Side-chain changes in a minibinder for a MarR family regulator

The target was a MarR family transcriptional regulator from Bacillales.

Target sequence: MGVDERNARGGFPRKEGERADRREAGEGGGWAIAEEVEWHLRHVSALLKQKGRELLQETPLTPPQFIALQWLKEAGNLTIGELSAKMYLANSTVTDLVDRLERGGYVRRVRASHDRRVVRVELLEAGRTIIDEVIRRRQAYLAGLLRRFSPEEAEQLRRLLARLHAEMLREFESGRPVHRDD

Starting binder sequence: MSEESEENFEIAVEPFYEYYVRGDGSVTEEEAEEVLKYLIEVKKDRPDLSPSEYYKAAEQWVDI

Structure prediction before any mutation:
């Protein structure tokens, strides 16, 4: 797992010198801050996703099994056909995947009360727990890193990220995600 | 038909590599091999998918 960023992606611009150059060309210190914030958000998010996938490897689940459980958690329950459509897989492939999940105790098949021929796949507590454990372990990883921050720094990070998140949600919920006064 | 499926698959694979492996490195080279093996199975299951649908299947892996 020791692949470093330079080996995986190639080099990034030097921060100090290139930031100064872009500032002169682009005008205004607000743009430079936005550029650095975007870069850090993108790369931190990528690293958290990598950690999550690494932690999944320590569970008995394959990635498709985990993806299926996530869809079931979001929807509550789904038919085989509905799950197949969300996963871009044939019904037979999803049926086999659900059989394995059911044998593991993560899901069960439930017949619809109105029509017993309709069978839905339902997430069980064990399935919810194994998904939540991956999330919990990723959060524990982050908690370890934050111990290297002062309490004041950690609180400030929490507040600023929460503020940015809320502002972005307002923009997306307005129904005008790309509208700009140009 | 078989040519169209292979073409749609290949159209999806290049930008996946460009953005996630070569770009921000969020997918390691070892993980890229696993995603590719999975996508080959997706292609066998669903040769009818568009390039965007193959790409979305790959993204579900990234977003774990």

All structures and outcomes described here are predictions from computer models, and none has been checked by experiment.

The first variant changed Q to L at position 60, in the binder's third helix. Q60 had rested against the target's I67 and formed a hydrogen bond to the backbone of its K86. This variant was predicted to bind more weakly than the starting design, which remained the template, the best design so far. L60 touched target residues I67, M87 and Y88, but the hydrogen bond was gone. Leucine has no polar group to offer a backbone, and the extra nonpolar contact apparently did not make up for that.

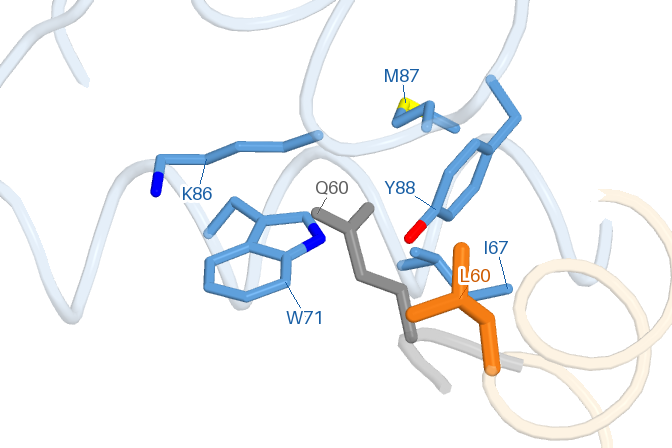
Q to L at binder position 60 beside target I67, W71, K86, M87 and Y88, with the old side chain gray, the new one orange and target residues blue. The close-ups each come from a single predicted structure, whose polar contacts are dashed; the text follows the consensus of the predictions, so the two can differ.

In the same helix, A to L at position 57 replaced a small side chain that lay against Y88, in a target loop. Predicted binding was weaker, and the change was dropped. L57 still met Y88, and the binder's V42 gained contact with target L89, but its D45 no longer packed against target A90 and T93. The larger side chain may have nudged the loop out of its fit.

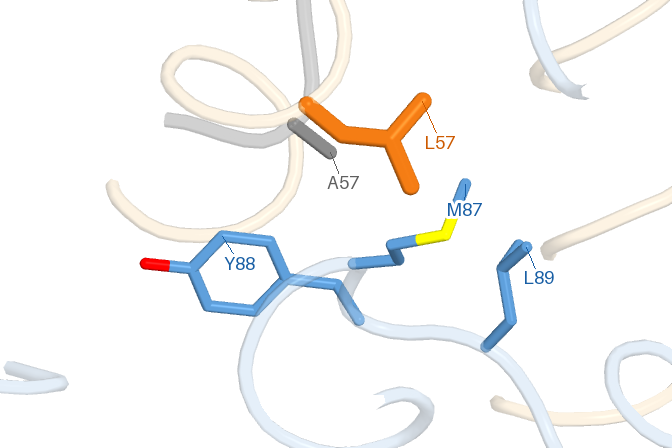
A to L at binder position 57, with target M87, Y88 and L89.

Next came V to I at position 35, a site in the binder's second helix with no stable contact to the target. The variant was predicted to bind more tightly and became the template. I35 made no stable contact either. Elsewhere, binder W61 gained contact with target P64, while binder E31 stopped packing against target R53 but kept their salt bridge. Any benefit was probably indirect, perhaps through the packing of the binder's own helices.

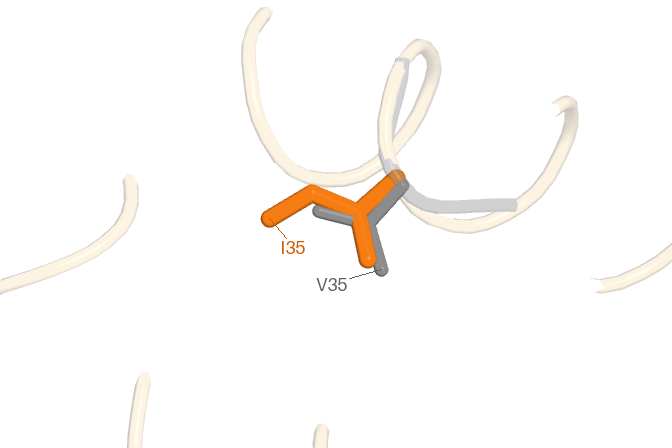
V to I at binder position 35, with no target residue near enough to draw.

One variant combined Y to E at position 19, T to S at position 28, I back to V at position 35, and W to F at position 61. Y19 and T28 had only grazed the target's R42 and Q50, respectively, I35 lay off the interface, and W61 had covered target P63 and P64. The combination was predicted to bind more weakly and was set aside. F61 still met both prolines, the other new residues made no stable contact, and binder I64 lost target P63 and I67 while gaining G52. Undoing the earlier gain at position 35 may have contributed, but no single change could be blamed.

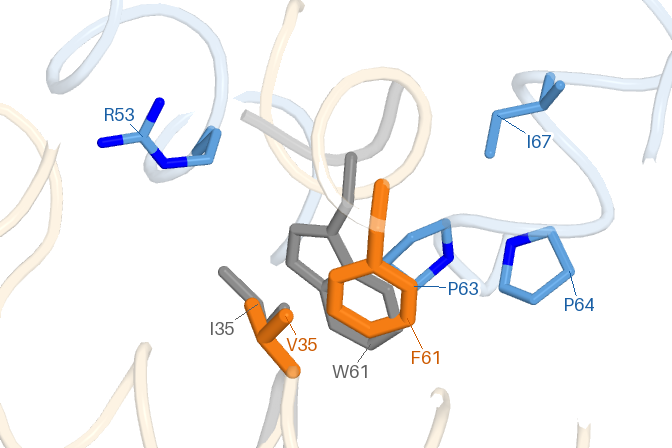
W to F at binder position 61 and I to V at position 35, with target R53, P63, P64 and I67.

Y to H at position 38 altered a ring in the second helix that sat against the target's P64. The model predicted much weaker binding, so Y38 stayed. H38 only brushed target P64 and L89, and binder D24 lost contact with target A46. Aromatic rings pack well against proline, and the smaller, more polar histidine probably could not cover this surface as tyrosine had.

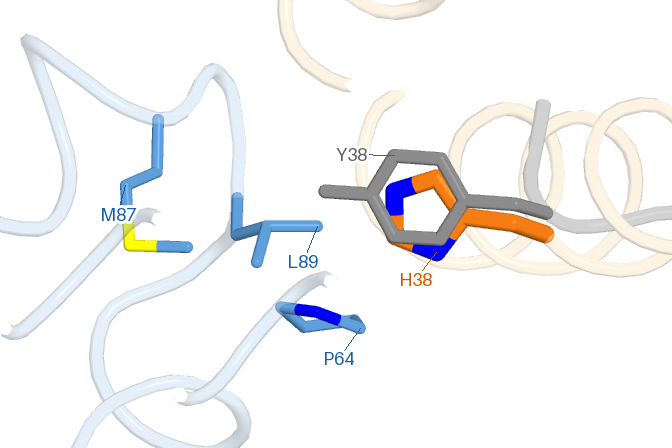
Y to H at binder position 38, with target P64, M87 and L89.

Near the end of the binder, D to S at position 63 replaced an aspartate that formed a salt bridge with target K49. Predicted binding was essentially unchanged, and the template was kept. S63 made only glancing contact with K49. The salt bridge thus seemed to contribute little, as is common for charge pairs that water can readily solvate.

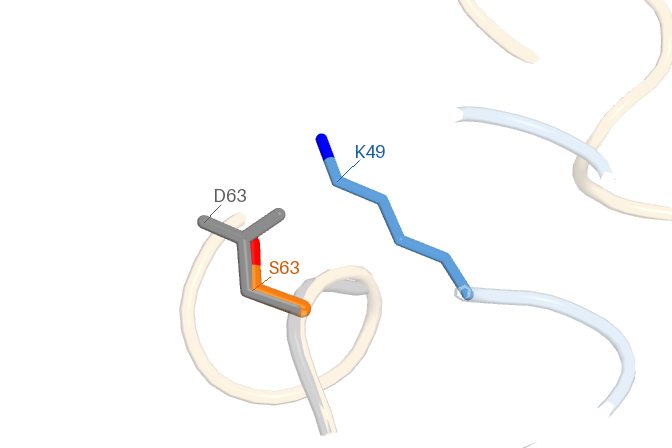
D to S at binder position 63, with target K49.

E to A at position 31 concerned another salt bridge, from the binder's second helix to target R53. This variant was predicted to bind far more weakly and was discarded. A31 had no stable target contact, and binder D24 and W61 lost their respective contacts with target A46 and P64. Target R53 also formed hydrogen bonds to the binder's backbone at S26 and V62, so E31 may have held in place an arginine that tied several parts of the interface together. Two similar charge pairs could evidently differ greatly in value.

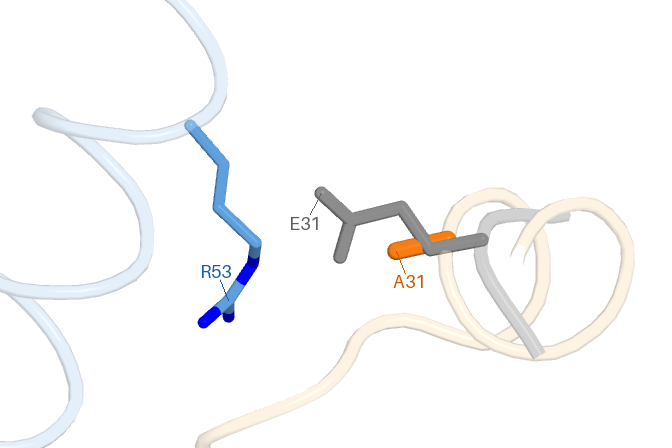
E to A at binder position 31, with target R53.

The change of Y to L at position 55 fell in the third helix, where the tyrosine had no lasting contact with the target. Tighter binding was predicted, and L55 joined I35 in the template. The leucine also stayed clear of the target, so the contacts did not explain the gain. Leucine favors helices and might have steadied this one.

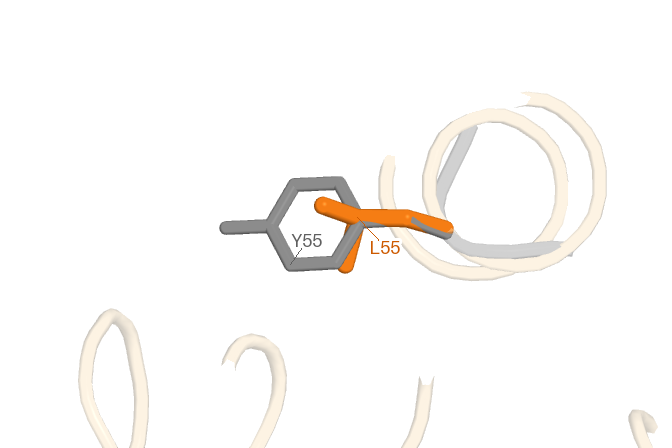
Y to L at binder position 55, with no target residue near enough to draw.

I to V at position 64 shortened the binder's terminal residue, which had nestled among target R53, L56, P63, F66 and I67. The variant was predicted to bind more weakly, and isoleucine was retained. V64 kept most of these partners and gained a backbone hydrogen bond to target R138, but it lost P63, and binder Q60 no longer packed against target W71. With one carbon fewer, valine probably filled this largely hydrophobic pocket less completely.

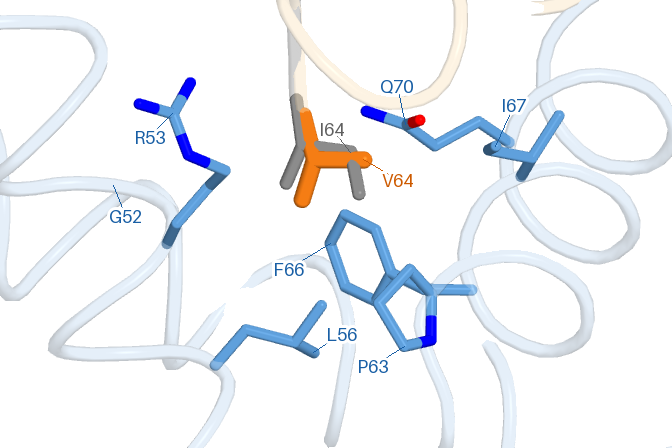
I to V at binder position 64, with target G52, R53, L56, P63, F66, I67 and Q70.

Another variant brought together M to G at position 1, P to L at position 15, E to Q at position 41, and K to E at position 56. Of the old residues, only K56 had a stable contact, lying against target Y88. This design was predicted to bind more tightly, and all four changes passed into the template. E56 both packed against Y88 and formed a hydrogen bond with it, Q41 skimmed target L89 and T93, and G1 and L15 made no stable contact. Binder V42 and R46 also reached Y88, and Q60 gained a hydrogen bond to target W71, although D45 stopped packing against target T93. A closer fit around Y88 was one plausible cause, and replacing proline may have helped the first helix, but neither effect was isolated.

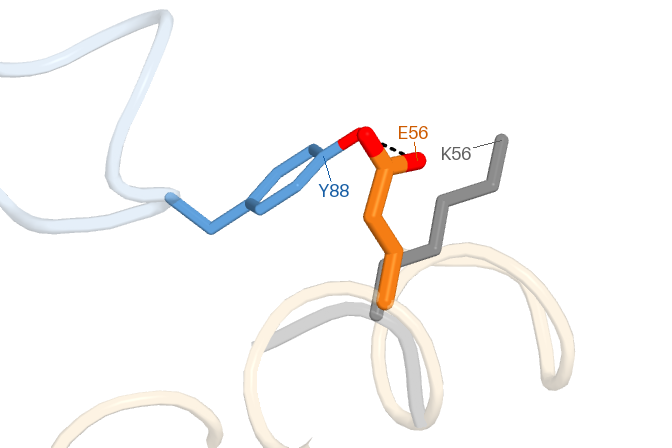
K to E at binder position 56, with target Y88.

I to F at position 64 put an aromatic ring in place of the isoleucine that touched target R53, L56, P63, F66 and I67. Binding was predicted to be much weaker, and the template stood. F64 kept only F66 from that pocket. Despite a few new contacts elsewhere, binder R46 lost target Y88 and L89, and Q60 lost its hydrogen bond to target W71. The rigid ring was probably too bulky to seat there, suggesting that shape mattered as well as hydrophobicity.

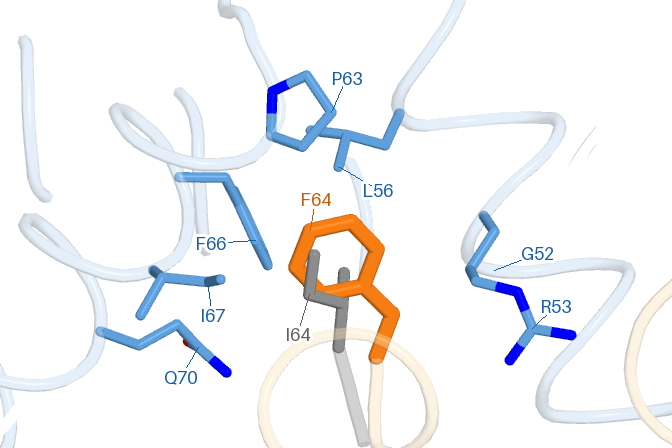
I to F at binder position 64, with target G52, R53, L56, P63, F66, I67 and Q70.

In the first helix, D to S at position 24 changed a residue that leaned on target A46. The variant was predicted to bind about as tightly as the template and was not adopted. S24 scarcely reached A46, the binder shifted on the target, and its D63 picked up packing against target K49. The aspartate's contact appeared dispensable, or the shift compensated for it.

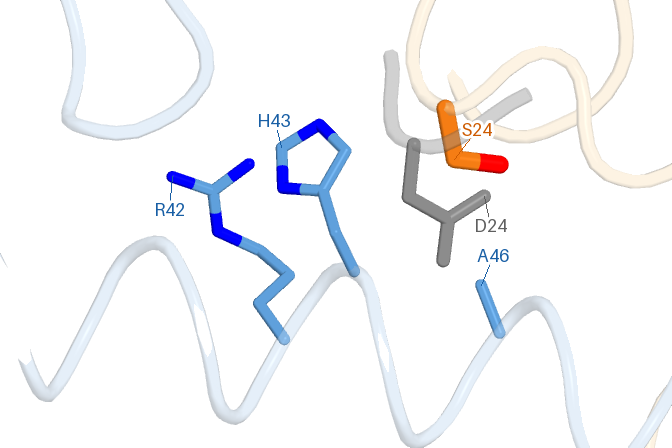
D to S at binder position 24, with target R42, H43 and A46.

I to V at position 64 was then tried in the updated template, where isoleucine still touched target R53, L56, P63, F66 and I67. Once again, the prediction was for weaker binding, and I64 stayed. This time valine held only R53 and F66. The agreement between two backgrounds supported the inference that valine was too small for the pocket.

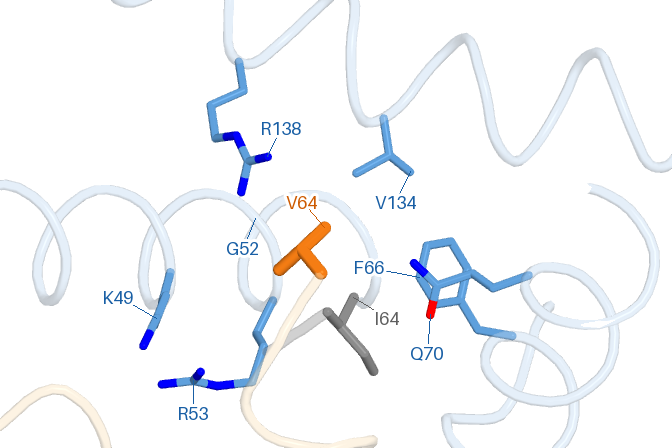
I to V at binder position 64, with target K49, G52, R53, F66, Q70, V134 and R138.

A further variant carried V to I at position 27, E to R at position 31, E to P at position 56, and Q to N at position 60. V27 had grazed target R53, E31 had formed the salt bridge to it, and E56 had bonded to target Y88. Q60 had touched target I67 and made hydrogen bonds to W71 and the K86 backbone. The variant was predicted to bind far more weakly and was rejected. It could not be placed reliably on the target, so its contacts were unknown. Arginine could have repelled target R53, proline could have disrupted the third helix, and asparagine might have been too short to reach glutamine's partners, but these effects could not be separated.

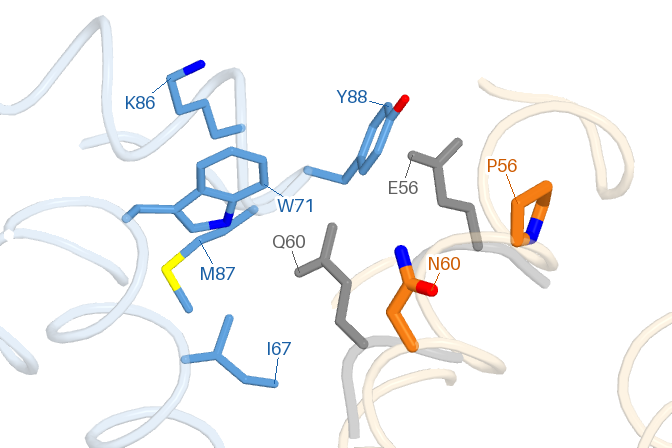
Q to N at binder position 60 and E to P at position 56, with target I67, W71, K86, M87 and Y88.

S to I at position 26 was combined with E to R at position 31, D to G at position 45, and I to S at position 64. S26 had touched target A46 and bonded through its backbone to target R53, the partner of E31. D45 had packed against target L89 and A90, with hydrogen bonds to the A90 backbone and T93, and I64 had filled the pocket. Much weaker binding was predicted, and none of the changes was kept. The model found no dependable arrangement for the complex. Losing the charge pair and the pocket's hydrophobic occupant were likely costs, given the earlier single changes, though each change's share remained unknown.

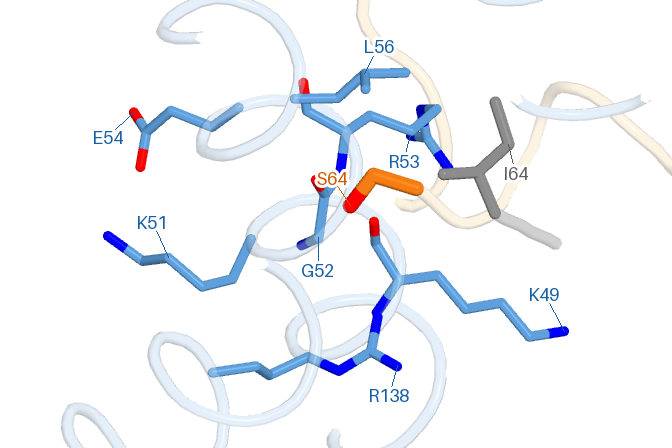
I to S at binder position 64, with the variant overlaid on the template's pose beside target K49, K51, G52, R53, E54, L56 and R138.

The best design overall was therefore the template carrying G1, L15, I35, Q41, L55 and E56. It was predicted to bind much more tightly than the starting design, with a confidently modelled interface.

Final binder sequence: GSEESEENFEIAVELFYEYYVRGDGSVTEEEAEEILKYLIQVKKDRPDLSPSEYLEAAEQWVDI

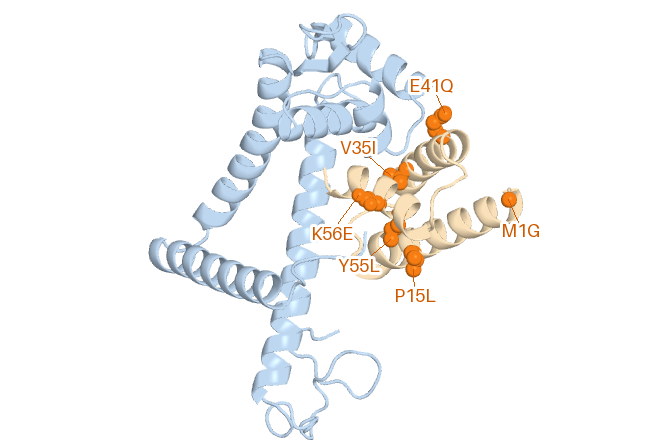
The final complex, with the target pale blue, the binder pale orange and side chains that differ from the start shown as orange spheres.

For this target, the predictions favored a binder with an acidic side chain at position 31 facing target R53, tyrosine at 38 against target P64, and isoleucine at 64 in the pocket lined by target L56, P63, F66 and I67. They favored glutamine at 60, able to form hydrogen bonds to target W71 and the K86 backbone, and a small residue at 57 beside target Y88. Binder E56, D45 and W61 also contributed contacts, although none was changed alone from its final identity. Positions 24 and 63 tolerated serine, while isoleucine at 35 and leucine at 55 helped without touching the target. The changes to avoid, by these predictions, were removing the negative charge at 31, histidine at 38, leucine at 57 or 60, and a side chain at 64 either smaller or bulkier than isoleucine.